The surface covered by the binder was a mostly helical stretch of the NADH-ubiquinone oxidoreductase 12 kDa subunit from Agaricomycetes, where hydrophobic side chains lay among charged ones. All structures and binding outcomes here are computed predictions, with no affinity measurements behind them.

Target sequence: MTSQEQAIAKVKAQLQERDTTLRESWVKAMEARLVQDELGKCQKQEGVNHYENCKWLADKYLAMLKENRLKGYKQIDV

Starting binder, a 94-residue minibinder: DDDEDEDKKLNEFIKLVFKIKKGEDVSDDEIKAAIKFVINSPAAIALYEELKALIKIIGKKDPKRFKKLSKELGKAEKKLNKKYAKEAKKRLKQ

Predicted structure:
């Protein structure tokens, strides 16, 4: 096995390990975005009652953002 | 056959990484091909992060080139966002 082949094999192993962690971070950011989208739909649908009927989504969204920041996960641009 | 082709493409991507880190010149076409490979790869997130770092290295020498390649990288990010939003949607149904 050549020196270059050894270096490539090492990088492949490192990429696999990193990808598992990075994928979780990315998916968690997308989860937060989807909840944000649902909150937006709720606010449009509920009109004058939107605070009471959509509060659970707002609380869920904020909890997700807090959890993602505490874990160092990817942050979505809003 | 698909596995062998994917492994060869990954080897070429890693060789490209080594070239850029050594300061060797690479073409925009080589970078664009690498972006296309990354989007379709099973390890797309790790490869995307590596490609992002490579474009920063290139961009230190050439801000106009950095801007162009960053636009292409942004298109790749949008595609990855769509891919993993499907997984996120599955998780939220639980």
């Amino acid at each position: 096995m050549t020196s270059q082949e050894q270096a490539i094999a090492k990088v492949k192993a490192q990429l696999q390990e990193r990808d598992t962690t990075l994928r979780e971070s990315w998916v968690k950011a997308m989860e937060a975005r989807l909840v944000q989208d649902e909150l937006g739909k709720c606010q449009k649908q509920e009109g004058v009652n939107h605070y009471e009927n959509c509060k659970w989504l707002a609380d869920k969204y904020l909890a997700m953002l807090k959890e993602n920041r505490l874990k160092g996960y990817k942050q979505i641009d809003v | 056959d698909d596995d062998e082709d994917e492994d060869k493409k990954l080897n070429e991507f890693i060789k490209l990484v080594f070239k850029i880190k050594k300061g060797e010149d690479v073409s925009d076409d080589e970078i664009k091909a690498a972006i296309k490979f990354v989007i379709n790869s099973p390890a797309a997130i790790a490869l995307y992060e590596e490609l992002k770092a490579l474009i920063k290295i290139i961009g230190k020498k050439d801000p106009k080139r950095f801007k162009k390649l960053s636009k292409e990288l942004g298109k790749a990010e949008k595609k990855l966002n769509k891919k993993y939003a499907k997984e996120a949607k599955k998780r939220l149904k639980q």

Binder helix 1 lay against target A7, I8, V11 and K12. Helix 3 and the loop before it covered target L15 to W26, and helix 4 ran from target R23 to V35. Each candidate was made from the baseline, the best design up to that point, and compared with it. All changes were to the binder.

## Candidate 1

Y84→G/A88→M altered helix 4, where Y84 had hydrogen-bonded to target R23 and covered R23, W26 and V27, and A88 had sat against target M30 and E31. The candidate ranked far worse, with no reliable bound structure. Losing the aromatic ring could have left a gap, while methionine may have crowded the space that alanine filled.

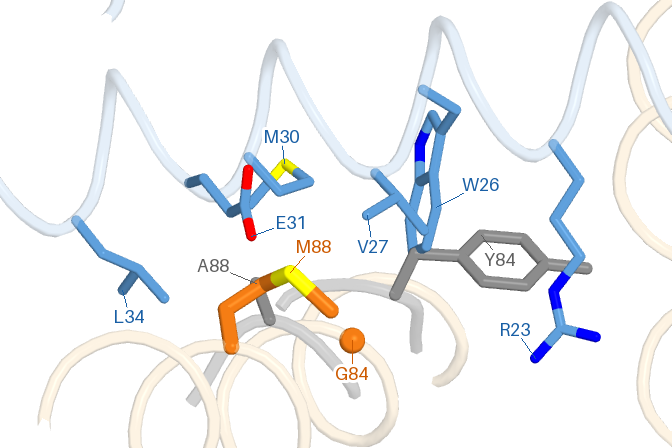
Y84→G/A88→M near target R23, W26, V27, M30 and E31, with old side chains gray, new ones orange and target residues blue. Only one of the repeated predictions is pictured each time, with dashes for its possible hydrogen bonds; the text counts only contacts that most of the models share.

## Candidate 2

A88→Q/L92→I replaced the same alanine and a leucine that had rested on target E31, L34 and V35. Predicted binding was much poorer, and the binder could not be placed with confidence. Glutamine may have been too long, or isoleucine's branching near the backbone may have fitted badly.

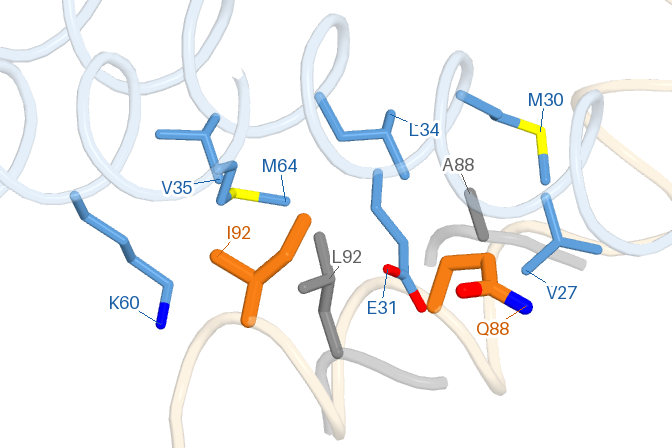
A88→Q/L92→I beside target M30, E31, L34 and V35.

## Candidate 3

In A43→Q/L80→E, the loop alanine had touched target D19 and the helix 4 leucine had leaned on target W26. The modelled interaction got far weaker, leaving no dependable complex. Putting a charge against tryptophan's nonpolar ring was a plausible cost, though the larger loop residue may also have mattered.

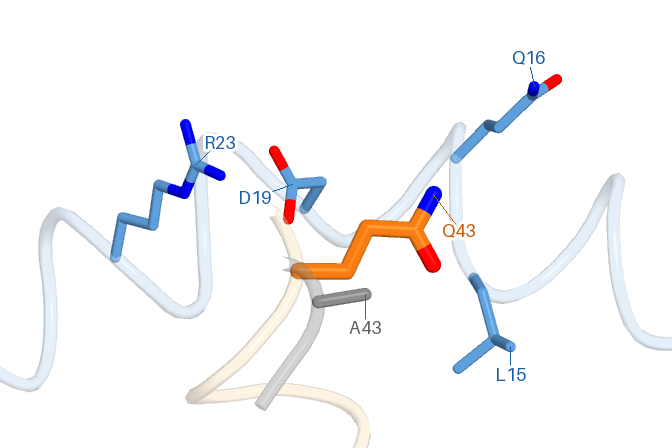
A43→Q near target L15, Q16, D19 and R23.

## Candidate 4

L47→D/A88→L exchanged a helix 3 leucine lying on target L15 and the alanine facing target M30 and E31. This was a much poorer predicted binder, without a trustworthy binding mode. Aspartate is costly to bury beside leucine, and position 88 had again gained bulk.

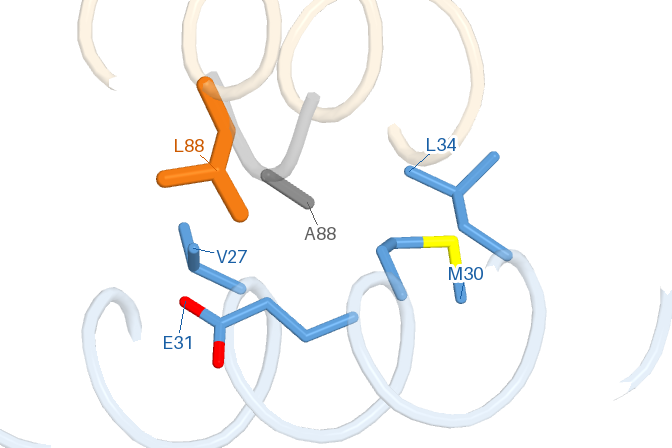
A88→L, with the variant laid onto the earlier design's pose, near target V27, M30, E31 and L34.

## Candidate 5

D7→K/I14→M/K15→L/Y84→W mainly concerned helix 1. D7 had formed a salt bridge with target K12, I14 had covered target I8, V11 and K12, and K15 had touched I8; Y84 had spanned target R23, W26 and V27.

The candidate ranked worse. K7 reached target I8, M14 kept only V11, L15 made no lasting contact, and W84 lost both W26 and the hydrogen bond. Binder E6 took over the salt bridge, but N11 and F18 let go of the target. Thinner packing at both sites probably contributed.

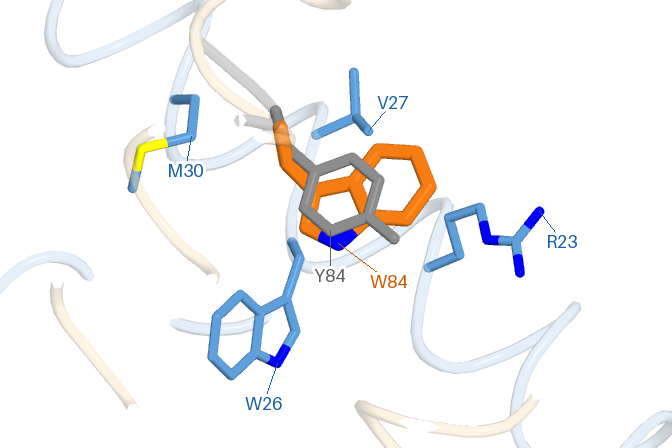
Y84→W against target R23, W26, V27 and M30.

## Candidate 6

F18→L/A46→G/L47→I/E50→M spanned helices 1 and 3. F18 had touched target A7 and V11, A46 and L47 had met target L15, and A46 had also contacted target D19, including through a backbone hydrogen bond. E50 had made no stable contact.

The set was expected to enhance affinity and became the baseline. Binder L18 kept target A7, while G46 and I47 only grazed the surface. M50 now lay on target V11 and L15, and binder A43 also reached L15. Methionine's flexible, nonpolar chain plausibly suited this patch better than glutamate, although no change was tested alone.

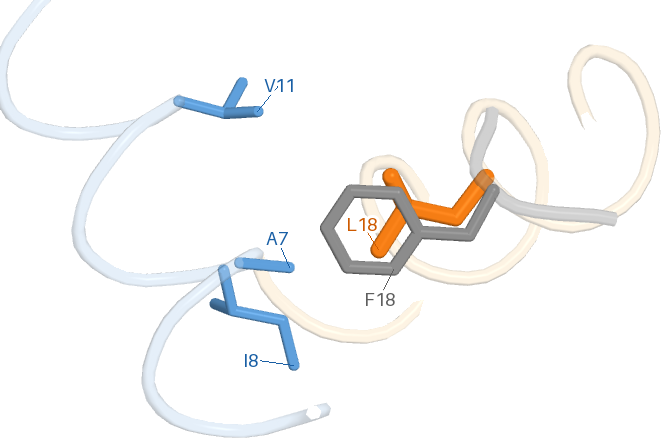
F18→L beside target A7, I8 and V11.

## Candidate 7

I45→E/E87→R replaced an isoleucine resting on target L22, R23 and W26 and a glutamate touching target V27. The ranking was essentially unchanged, so the baseline stayed. E45 preserved the packing and formed a salt bridge with target R23, but sat near negative D19; R87 kept V27 but lay against positive R23. Attraction and repulsion may have cancelled.

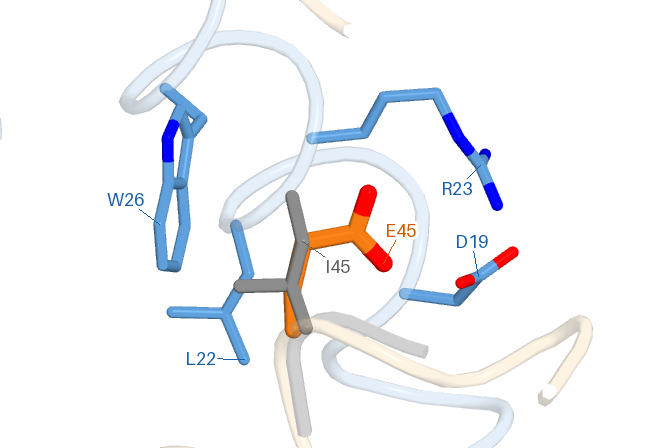
I45→E among target D19, L22, R23 and W26.

## Candidate 8

E77→Y/R91→Y removed charges from helix 4. E77 had touched target W26 and paired with target K74, though close to target D77. R91 had formed salt bridges with target E24 and E31 and lain across V27, near K28. The pair was expected to reduce affinity sharply, and no convincing complex emerged. Tyrosine could not supply those ionic pairings, which may explain part of the loss.

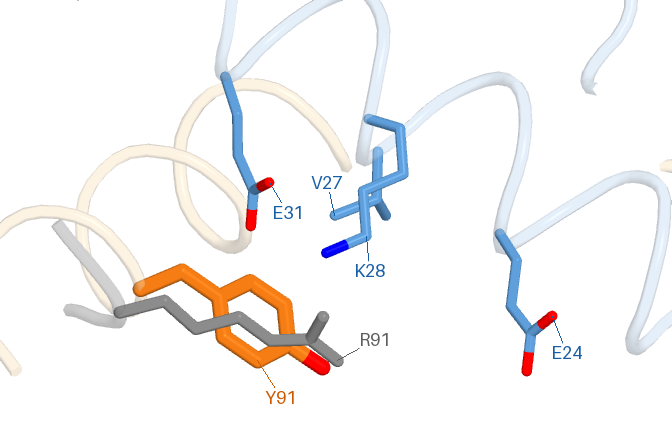
R91→Y near target E24, V27, K28 and E31.

## Candidate 9

N81→M/L92→H changed an asparagine that had hydrogen-bonded to target W26 and touched M30, along with the leucine on target E31, L34 and V35. It ranked far worse. M81 retained M30 without the hydrogen bond, and H92 merely brushed target K60. Although binder Y84 regained a hydrogen bond to target R23, the lost polar anchor and hydrophobic cover probably counted for more.

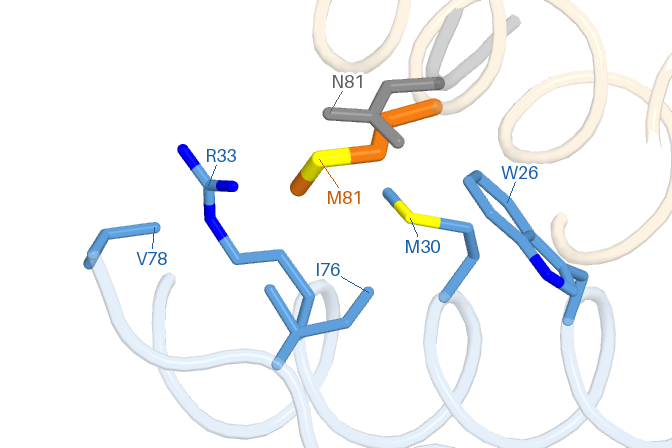
N81→M near target W26, M30 and V78.

## Candidate 10

Before E87→K/A88→S, the glutamate had touched target V27 and the alanine target M30 and E31. The modelled interaction got weaker. S88 kept its packing and added hydrogen bonding to the target at V27 and E31, but K87 made no persistent contact. Binder R91 also lost packing against target E31, and L92 lost V35. Serine apparently fitted, yet the helix around it seemed less well seated.

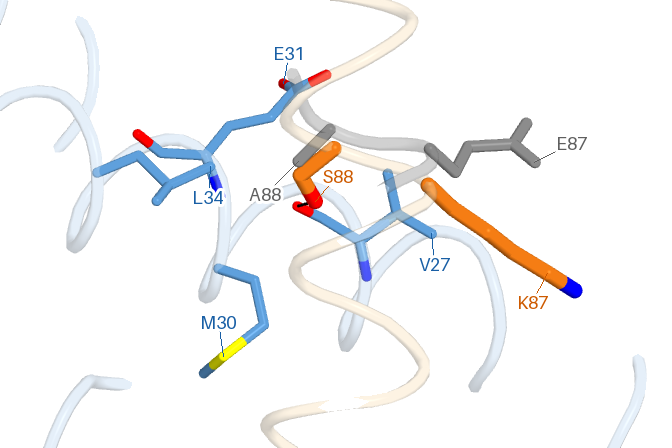
E87→K/A88→S facing target V27, M30, E31 and L34.

## Candidate 11

I45→A/E49→Q altered helix 3, where I45 had covered target L22, R23 and W26 and E49 had only skimmed W26. The result was a better predicted binder and was carried forward. A45 kept that packing and made a backbone hydrogen bond to target D19, while Q49 settled on L22; binder E77 lost its salt bridge to target K74. A smaller side chain and a neutral neighbour may together have let the helix sit more snugly.

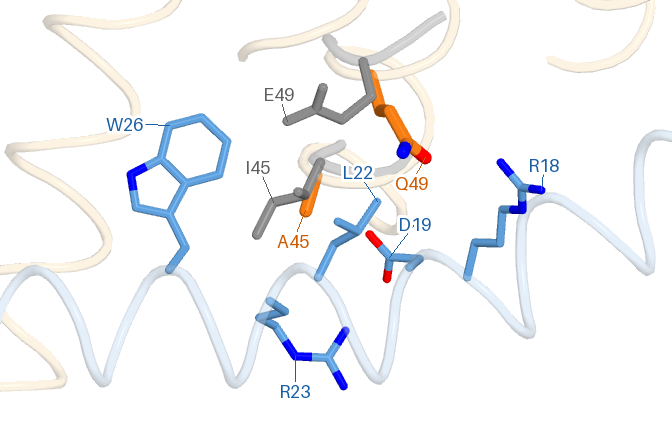
I45→A/E49→Q beside target D19, L22, R23 and W26.

## Candidate 12

Q49→L/L92→R replaced the glutamine on target L22 and the leucine on target E31 and L34. The candidate ranked worse. L49 touched target R18 and L22, while R92 left its patch to pair with target E38, close to positive K60. Binder R91 lost its hold on target E31. The new salt bridge seemingly failed to repay what was given up.

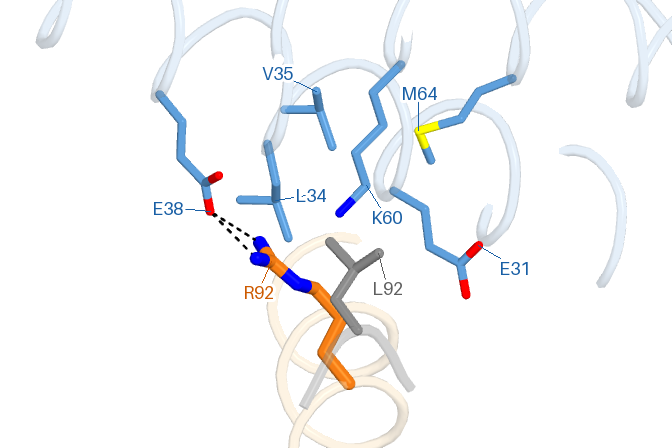
L92→R near target E31, L34, E38 and K60.

## Candidate 13

D7→E/E77→K lengthened the aspartate paired with target K12 and reversed the charge of the glutamate on target W26. The modelled interaction got stronger, making this the baseline. E7 kept the salt bridge. K77 stayed on W26 and hydrogen-bonded to the backbone of target D77, and binder N81 gained target V78. Lysine probably suited this acidic neighbourhood, though its contribution was not isolated.

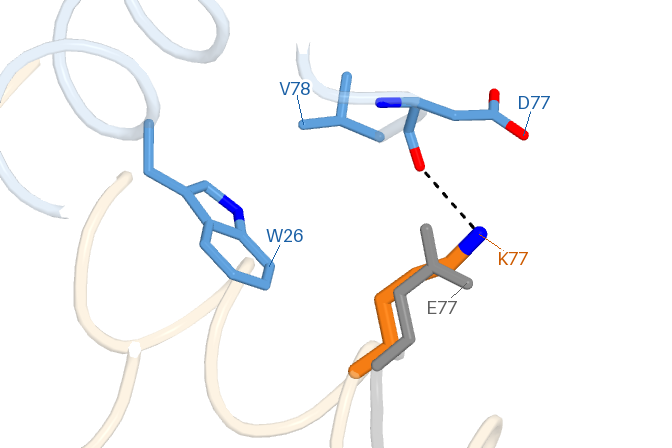
E77→K beside target W26, D77 and V78.

## Candidate 14

K15→L/I31→L changed a lysine touching target I8 and a helix 2 isoleucine with no regular target contact. Predicted affinity hardly moved, and neither change was kept. Binder L15 touched target Q4 as well as I8, while L31 remained off the interface. Position 15 apparently did not need its charge.

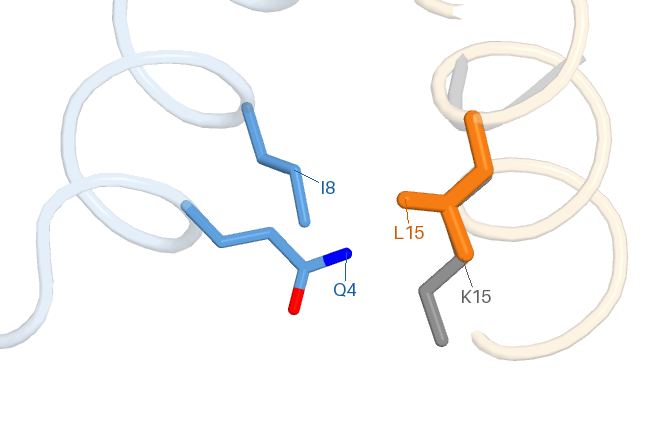
K15→L near target Q4 and I8.

## Candidate 15

K15→R/A44→L involved the same lysine on target I8 and an alanine just within reach of target D19. It ranked level with the baseline, which was retained. R15 kept I8, and L44 spread over target L15, Q16 and D19. However, binder A43 lost its contacts and A45 lost target W26, suggesting that packing had simply been redistributed.

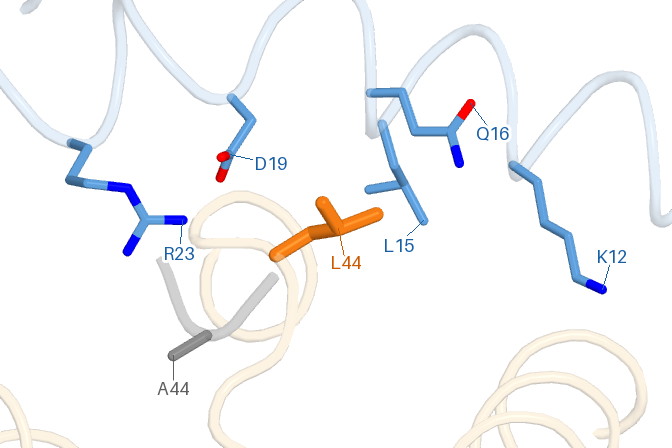
A44→L, with the old binder laid onto the new pose, near target L15, Q16 and D19.

## Candidate 16

N81→V/A88→Y replaced the asparagine that had bonded to target W26 and touched M30 and V78, and the alanine against target M30 and E31. Predicted binding was far poorer, with no credible bound arrangement. Valine's side chain cannot hydrogen-bond, and tyrosine may have been too large for position 88.

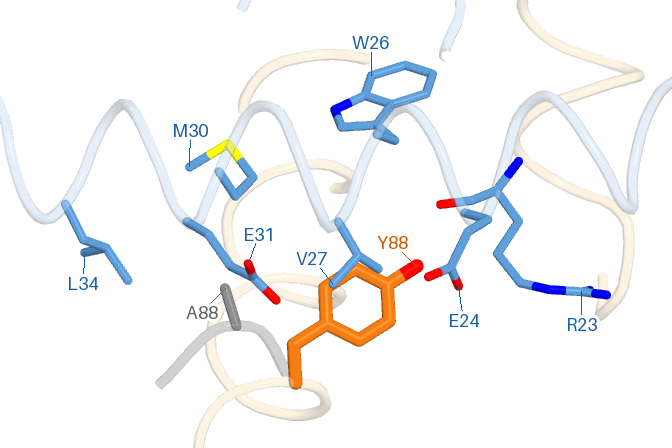
A88→Y, with the variant laid onto the earlier design's pose, near target V27, M30, E31 and L34.

## Candidate 17

I14→F/P42→D/A45→R/K77→H ranged across the interface. I14 had covered target I8, V11 and K12, and P42 had grazed target D19. A45 had bonded to D19 through the backbone and touched target L22, R23 and W26, while K77 had met target W26 and D77.

The candidate ranked much worse. F14 added target L15, and D42 and H77 kept their predecessors' contacts. R45 formed a salt bridge with target D19 but lost W26 and the backbone bond, while binder K15 and A43 came away from the target. Added bulk may have unseated this region, with D42 near acidic D19 another possible cost.

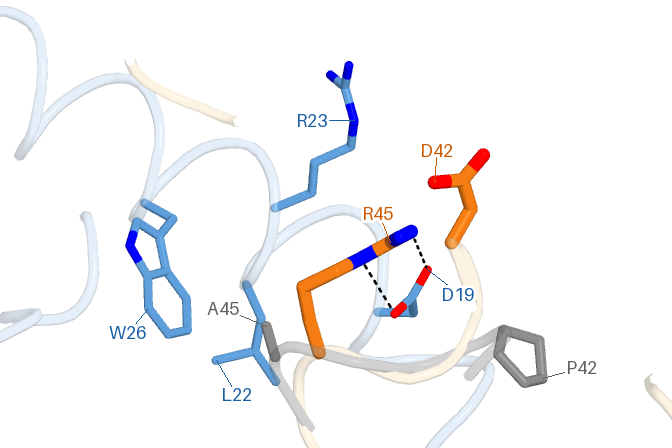
P42→D/A45→R near target D19, L22, R23 and W26.

## Candidate 18

A45→Q/R91→Y changed the alanine bonded to target D19 and the arginine paired with target E24 and E31. The changes were expected to reduce affinity. Q45 still covered target L22, R23 and W26 without the backbone bond, and Y91 lay on target V27 and E31 without salt bridges. These polar losses probably outweighed a new pairing between binder E87 and target R23.

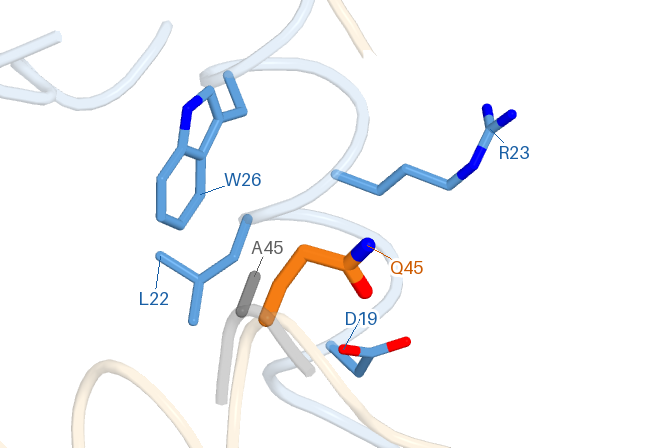
A45→Q among target D19, L22, R23 and W26.

## The final design

Candidate 13 was the best overall. It carried D7→E/F18→L/I45→A/A46→G/L47→I/E49→Q/E50→M/E77→K, ranked far better than the start, and had a confidently predicted interface.

Final sequence: DDDEDEEKKLNEFIKLVLKIKKGEDVSDDEIKAAIKFVINSPAAAGIYQMLKALIKIIGKKDPKRFKKLSKELGKAKKKLNKKYAKEAKKRLKQ

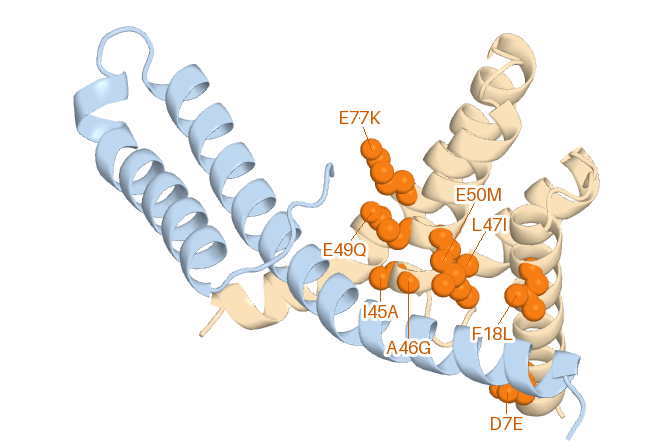
The whole final complex, with the target pale blue, the binder pale orange and side chains that differ from the start as orange spheres.

## What the predictions favored

Because changes always came in groups, the preferences at each position remained inferences. On helix 1, the predictions favored an acidic residue at 7 facing target K12, with N11 hydrogen-bonding alongside and I14 covering target I8 and V11. Position 15 accepted lysine, arginine or leucine.

On helix 3, the favored combination placed small residues at 45 and 46, their backbones bonding to target D19. Nonpolar residues at 47 and 50 covered target L15, and neutral glutamine at 49 met target L22.

Helix 4 did best with K77, L80, N81 and Y84 around target W26, asparagine supplying the hydrogen bond. Beyond them, the predictions favored a small alanine at 88, arginine at 91 between target E24 and E31, and leucine at 92 on target L34.

The features to avoid, judging from the poorer predicted binders, were bulk at 88, acidic residues at 47 or 80, and the loss of side-chain hydrogen bonding at 81 or positive charge at 91. New salt bridges did not improve the ranking when existing packing or hydrogen bonds were lost along the way.